# Designing a nanobody against a glutaredoxin domain-containing protein

The target is a glutaredoxin domain-containing protein from *Phaeomonas parva*.

Target sequence: MAEEETKVAAEAAGAAEEQAKGKCILLVSSTPHTQAHEKHTARGRAVLQARKIVYEEVDGANEENRELRNELFAISGKRGLYPQFFIAYGGHYFFAGDWEKIESLNEMVELDEATIASIKSADPDFLTLDELFGTCERAA

Starting nanobody, numbered sequentially along the chain: QVQLQESGGGLVQAGGSLRLSCAASGSVSSFYFMTWYRQAPGKQREWVATMLNPTNINYASSVEGRFTLSRDNAKNTVYLQMNSLKPEDTAVYYCNLLDSDGDYWGQGTQVTVSS

Backbone model:
């Protein structure tokens, strides 16, 4: 009984560990509908690169990605908008934010700890940019 | 390291409710993903729900509208409120925590829903 329960937990841990680290996913379009989408995508890449967050791009305009793109849009509820940021973990995707949220968090990177603590006191759901992507791999 | 302890499982009649808890102890980060999985006998493990924070919660379609995740940050505990339970919800429920150091698993809690 105890070994069997431990074995099931270990199997679950093994499967999760094979995909365990969060992967930052940037949903982009190689054929952007607007210049704003193109500009925001370039800035999103710059934000991730500046914070040394390792990420993979998913090109929503690529037909091979149609099913994944549609799944990502369903998760965020923001169909047809680019870029969008996700974290892949455990075979599933989690919406981290659109460009407005990520840019807003990027603007807060320079705030001191006391100010961040005050923001978190007023909004317990608040995460800094580094916390939001804290499970993701960082570049050297 | 982090240790996870699930609780709140048990036997309940269809249509009933249970609240599962996943309490995290040890060197818990201020930030983590918390996920519930379930596994019924003879079936593959099924993802149930994941919380990044209280406003970023994803549910499996089979439980959406019936199950609700919430958390108590002061206690490092996540709750899975399960309403309108069905016999097909019968499973061992496991919690998983992912933080910057890696992921951790509890040993599971049995939920049995009788018809």
């Amino acid at each position: 009984m105890a070994e069997e329960e431990t074995k099931v937990a270990a199997e679950a841990a093994g499967a999760a560990e094979e995909q365990a680290k969060g992967k930052c996913i940037l949903l982009v379009s190689s054929t952007p509908h607007t210049q704003a989408h193109e500009k925001h995508t370039a800035r999103g890449r710059a934000v991730l690169q500046a914070r040394k967050i390792v990420y993979e791009e998913v090109d929503g305009a690529n037909e091979e990605n149609r099913e994944l793109r549609n799944e990502l849009f369903a998760i965020s509820g923001k169909r047809g908008l680019y870029p969008q940021f996700f974290i892949a973990y455990g075979g599933h995707y989690f919406f981290a934010g659109d460009w407005e949220k990520i840019e807003s968090l990027n603007e807060m990177v320079e705030l001191d700890e006391a100010t961040i603590a005050s923001i978190k006191s007023a909004d317990p759901d608040f995460l800094t940019l580094d916390e939001l992507f804290g499970t993701c791999e960082r570049a050297a | 390291q982090v240790q996870l302890q699930e609780s709140g499982g048990g036997l309940v009649q269809a249509g009933g409710s249970l609240r599962l808890s996943c309490a995290a102890s040890g060197s818990v980060s201020s930030f983590y993903f918390m996920t519930w999985y379930r596994q019924a006998p003879g079936k593959q493990r099924e993802w149930v729900a994941t919380m990044l924070n209280p406003t970023n919660i994803n549910y499996a379609s089979s439980v959406e509208g019936r199950f609700t995740l919430s958390r108590d940050n002061a206690k490092n505990t996540v709750y899975l409120q399960m309403n309108s339970l069905k016999p097909e919800d019968t499973a061992v429920y496991y919690c998983n925590l992912l933080d910057s150091d890696g992921d951790y698993w509890g040993q599971g809690t049995q939920v049995t829903v009788s018809s």

The structures and binding effects described here are computed estimates that only experiments could confirm.

## The CDR loops

Is binding better after G102N, or not? It is not: the prediction is worse than for the starting design. Binder G102, in CDR3, has no lasting contact with the target, yet with asparagine the nanobody cannot be placed reliably. Contacts do not explain this, though the loop may need glycine's flexibility.

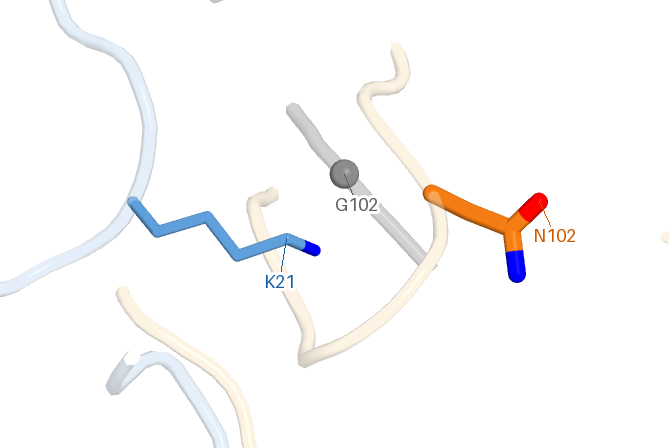
G102N is shown with target K21, with the old side chain in gray, the new one in orange and the target in blue. In every panel, a dashed line is a polar contact in that particular model; a bond that most other predictions lack is treated as absent in the text.

Does F33R+G102S tend to improve or spoil binding? It is predicted to spoil it. Binder F33, in CDR1, rests against target I87, Y89 and T135, whereas this candidate has no dependable binding position. A charge probably suits that largely nonpolar patch poorly, but losing binder G102 may also matter.

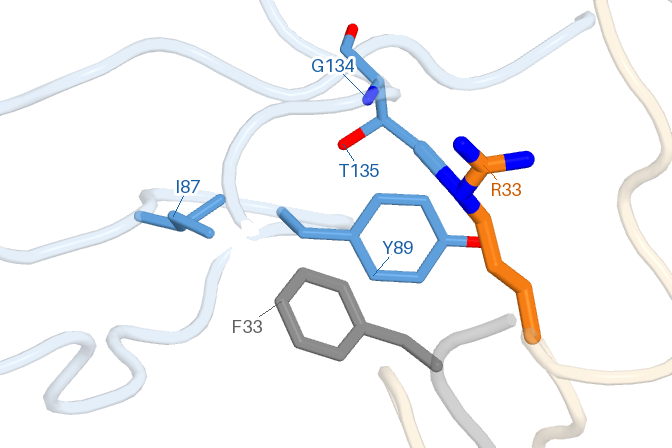
F33R is shown with target I87, Y89, G134 and T135.

Weaker or stronger: the binder with L52F? Stronger, by prediction, and it becomes the running best. In CDR2, leucine only grazes target L127 and L132. Phenylalanine settles against target I87, F94 and L132 as the nanobody shifts, suggesting that the larger ring fills this hydrophobic surface better.

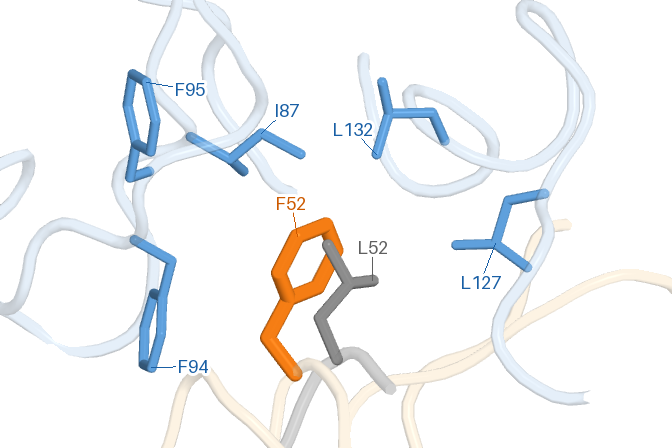
L52F is shown with target I87, F94, F95, L127 and L132.

## CDR1 and CDR3

Is binding better after F31V+F33V? No, it is computed to be far worse. Binder position 31 keeps target E131 but loses L127, while position 33 keeps target T135 but loses I87, Y89 and F94. The nanobody moves, and its S100 trades contact with target G134 for a backbone hydrogen bond to target K21. Both valines seem too short, though their effects cannot be separated.

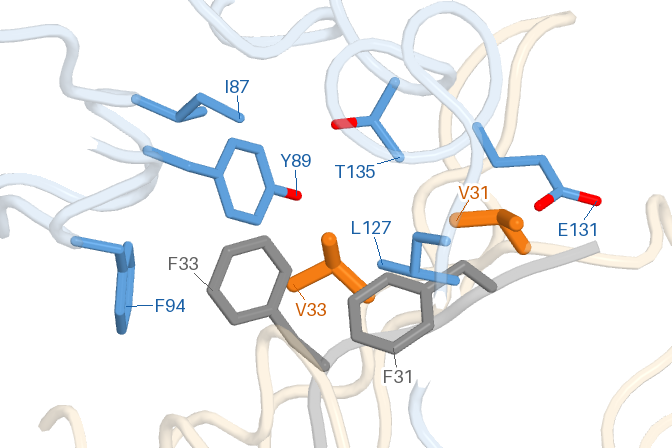
F31V+F33V is shown with target I87, Y89, F94, L127, E131 and T135.

Would F33M+L98Y improve binding or spoil it? It is expected to spoil it badly. In the running best, F33 covers its nonpolar patch and L98, in CDR3, lies against target A20, K21, Y89 and T135. With both replaced, no reliable arrangement emerges, and this candidate alone cannot show which substitution is responsible.

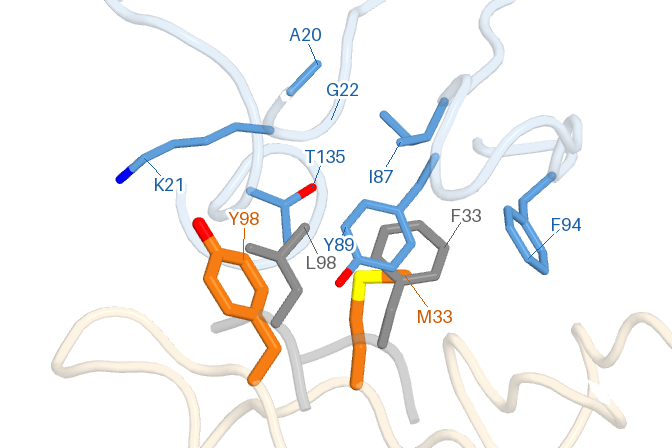
F33M+L98Y is shown with target A20, K21, G22, I87, Y89, F94 and T135.

Weaker or stronger with D103E? The modelled binding is stronger, so D103E joins L52F in the running best. This CDR3 side chain keeps its negative charge and grows longer, leaving target A20 and just brushing target Y89. Binder N58 also loses contact with target F94. These changes offer no clear reason for the gain.

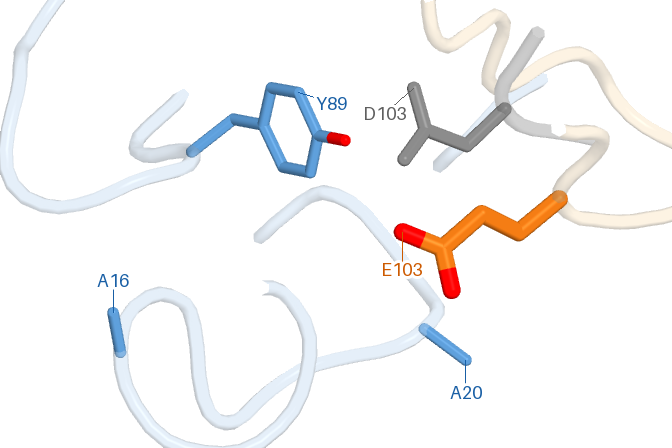
D103E is shown with target A16, A20 and Y89.

Does F33L+S100Y make binding better, or not? It makes predicted binding far worse. Binder S100 lies against target G134 beforehand, and afterwards the complex has no trustworthy geometry. Losing the ring at binder position 33, adding bulk at 100, or both could be the cause.

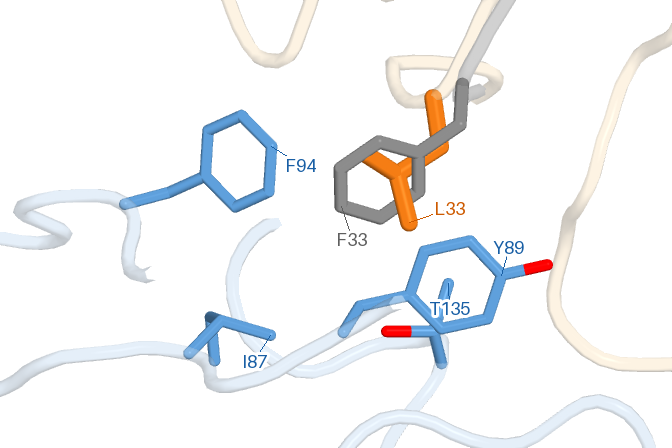
F33L is shown with target I87, Y89, F94 and T135.

Is F33Y likely to improve or spoil binding? It spoils computed binding severely. Tyrosine keeps target I87, Y89 and T135 and adds a hydrogen bond to T135, but loses target F94 as the nanobody shifts. Binder N58 swaps target H92 for F94, binder E103 hydrogen-bonds to target Y89, and binder S100 leaves target G134. The new hydrogen bonds apparently cannot repay the cost of fitting a hydroxyl into this patch.

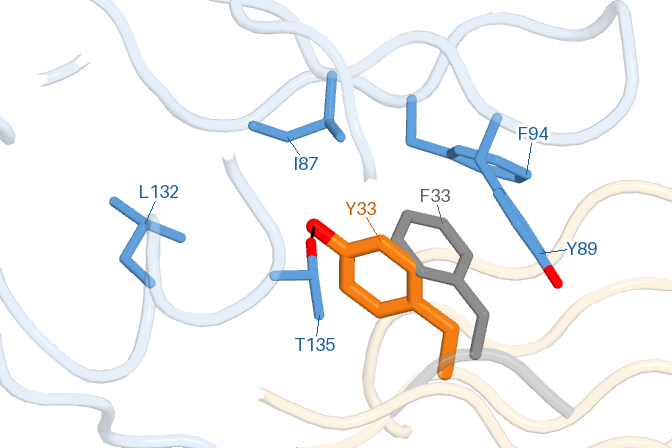
F33Y is shown with target I87, Y89, F94, L132 and T135.

Weaker or stronger: the nanobody carrying F31R? Weaker, according to the prediction. Binder F31 leans on target L127 and E131, while arginine holds no persistent contact. It might seem a natural partner for the target's glutamate, but a nearby opposite charge does not guarantee a salt bridge.

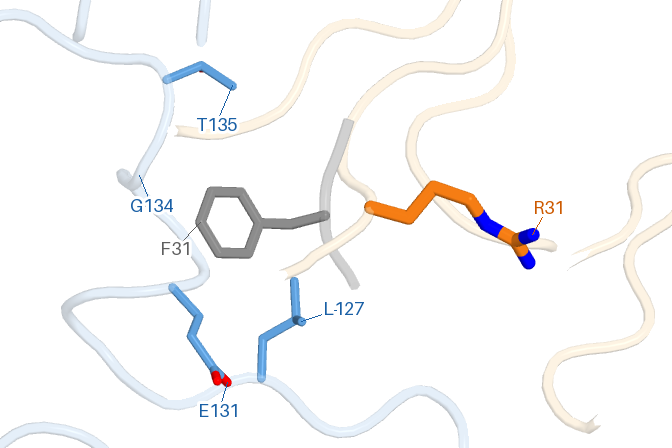
F31R is shown with target L127, E131, G134 and T135.

## The target's strands

Is binding better after F52W+N56Y, or not? No, it is modelled as worse. Tryptophan retains target I87, F94 and L132 and reaches A96. Binder N56, however, rests on target F94 and hydrogen-bonds to the backbone of target F95, whereas tyrosine merely skims F94. Binder N58 loses target H92, although binder E103 gains contact with target A20 and a hydrogen bond to Y89. The lost backbone bond is a plausible cause, but neither substitution is tested alone.

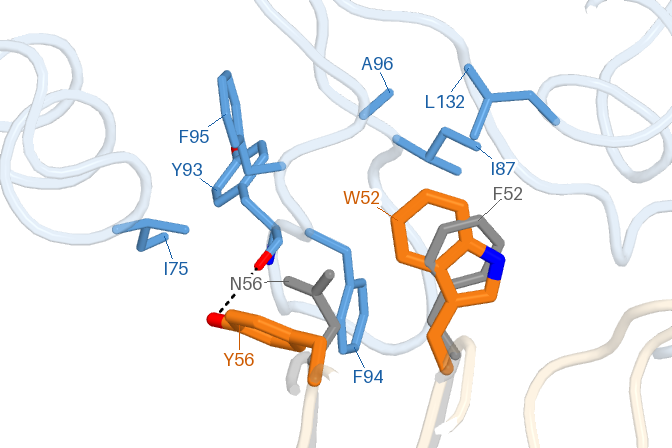
F52W+N56Y is shown with target residues including I87, F94, F95, A96 and L132.

Does F33A tend to help or harm binding? It is predicted to harm it greatly. Alanine removes the ring that spans target I87, Y89, F94 and T135, and the nanobody's placement becomes uncertain. As a lone substitution, it supports the inference that this ring anchors the interface.

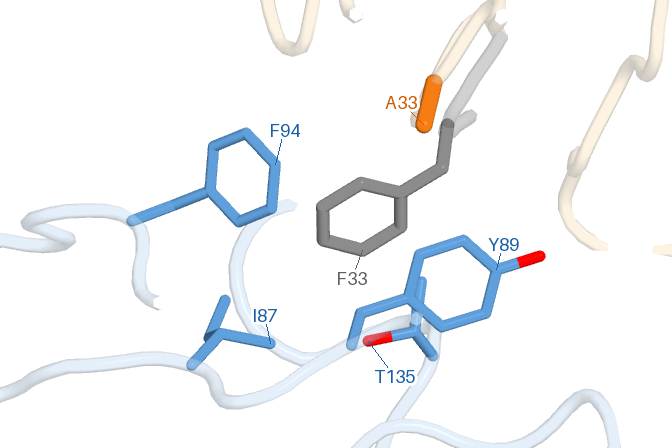
F33A is shown with target I87, Y89, F94 and T135.

## Around the target's A20–G22 loop

Weaker or stronger with L98F? Expected binding is weaker. Phenylalanine keeps leucine's contacts with target K21, Y89 and T135 but loses A20, while binder N58 regains target F94. An aromatic ring alone seems to offer no advantage here.

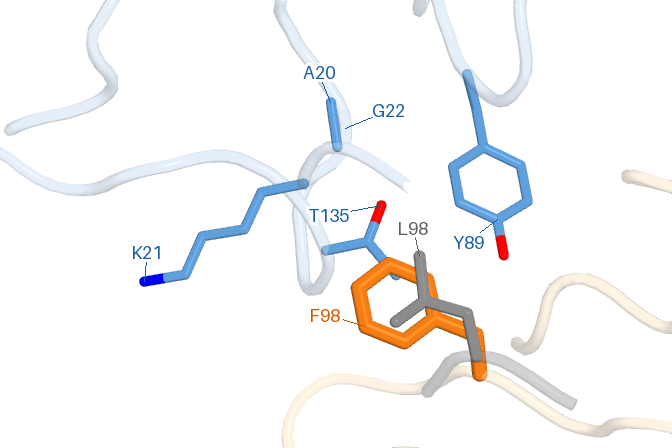
L98F is shown with target A20, K21, G22, Y89 and T135.

Is binding better after F31N+L98Y, or not? Better, yes, in the prediction, and both substitutions enter the running best. Binder N31 keeps target L127 and hydrogen-bonds to the backbone of target E131 and L132. Binder Y98 preserves leucine's contacts and adds hydrogen bonds to the backbone of target A20, G22 and T135, although binder N96 loses its bond to target Y89.

Both new side chains plausibly help by satisfying backbone polar groups, so neither takes sole credit. The fit of Y98 here also suggests that F33M was the liability in F33M+L98Y.

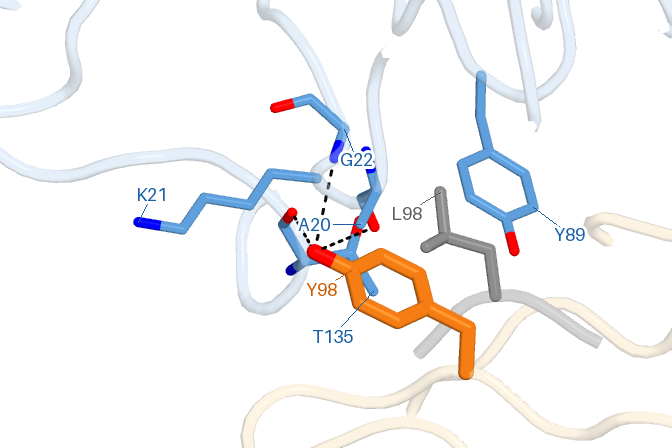
L98Y is shown with target A20, K21, G22, Y89 and T135.

Would Y98D improve or spoil binding? It is computed to spoil it by a wide margin. Aspartate touches and hydrogen-bonds to target Y89 but gives up tyrosine's other contacts, including the backbone bonds. The nanobody shifts, bringing its P54 against target D125. A short, charged side chain seems unable to bridge the target's loops.

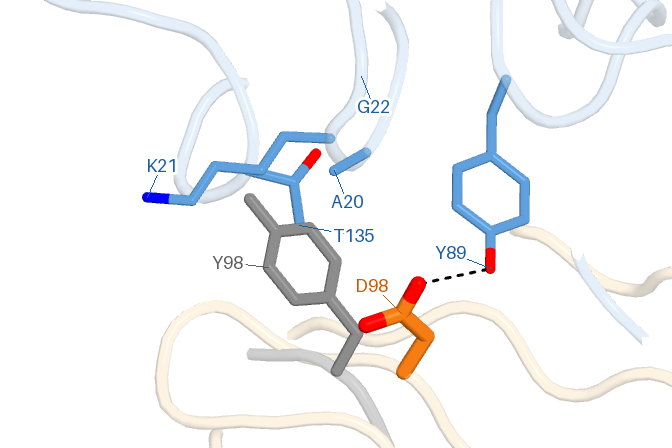
Y98D is shown with target A20, K21, G22, Y89 and T135.

Weaker or stronger: the binder with Y98V? Weaker, as modelled. Valine still meets target A20 and Y89, but loses target K21, T135 and the backbone bonds, and the nanobody repositions. Its nonpolar character may explain why it costs less than aspartate.

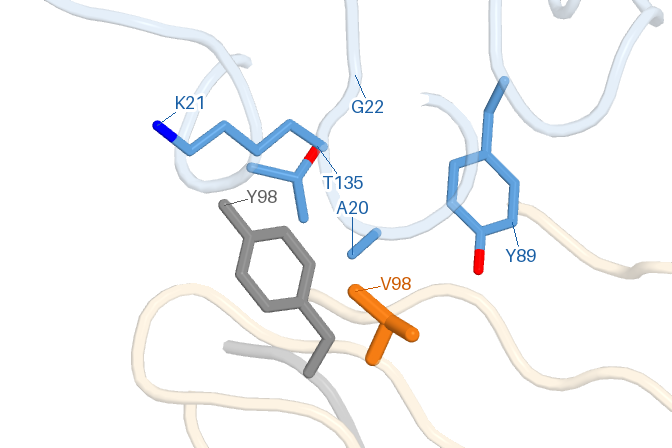
Y98V is shown with target A20, K21, G22, Y89 and T135.

Is binding better after F52E+Y98F? No, it is predicted to be far worse. Where binder F52 sits firmly on target I87 and F94, glutamate makes only glancing contact. Binder F98 keeps tyrosine's packing but none of its hydrogen bonds. The nanobody shifts, and its N31 loses the bond to the backbone of target E131. Both the charge on a hydrophobic surface and the missing hydroxyl may contribute.

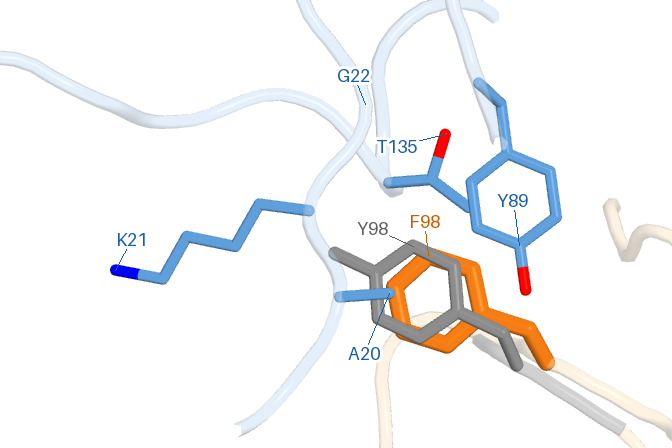
Y98F is shown with target A20, K21, G22, Y89 and T135.

## The whole interface

The overall best design carries F31N+L52F+L98Y+D103E. It is predicted to bind far better than the starting nanobody, and its interface is modelled with confidence.

Final sequence: QVQLQESGGGLVQAGGSLRLSCAASGSVSSNYFMTWYRQAPGKQREWVATMFNPTNINYASSVEGRFTLSRDNAKNTVYLQMNSLKPEDTAVYYCNLYDSDGEYWGQGTQVTVSS

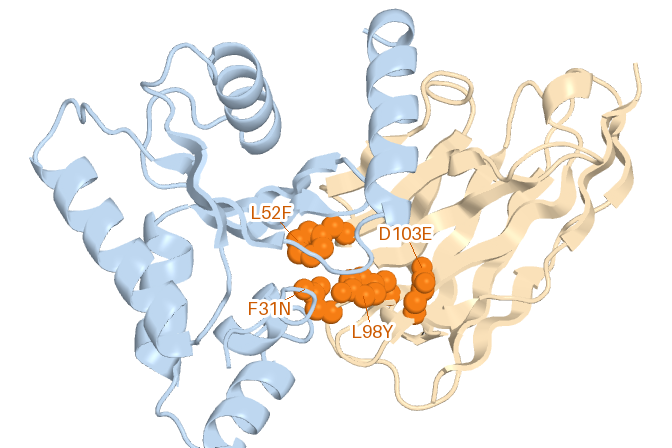
The final complex is shown with the target in pale blue, the binder in pale orange and the side chains that differ from the start as orange spheres.

The predictions favor a binder that covers the target's strand residues I87, Y89 and F94 with nonpolar rings, supplied by phenylalanines at binder positions 33 and 52. Around that core, they favor side chains that hydrogen-bond to the target's backbone: tyrosine at 98 and asparagine at 31 and 56, though neither asparagine is tested alone. Glutamate is preferred to aspartate at binder position 103, for unclear reasons.

The final model also has a salt bridge from binder R45 to target E17, a hydrogen bond from binder S30 to target E131, and packing from binder W47, T50, N58 and S100. Their individual worth is untested.

Above all, the predictions argue against replacing binder F33, even with tyrosine. They also disfavor arginine at 31, asparagine in place of G102, and a short side chain or a ring without the hydroxyl at 98. On the less certain evidence of paired substitutions, they discourage a negative charge at 52 and a bulky ring at 56.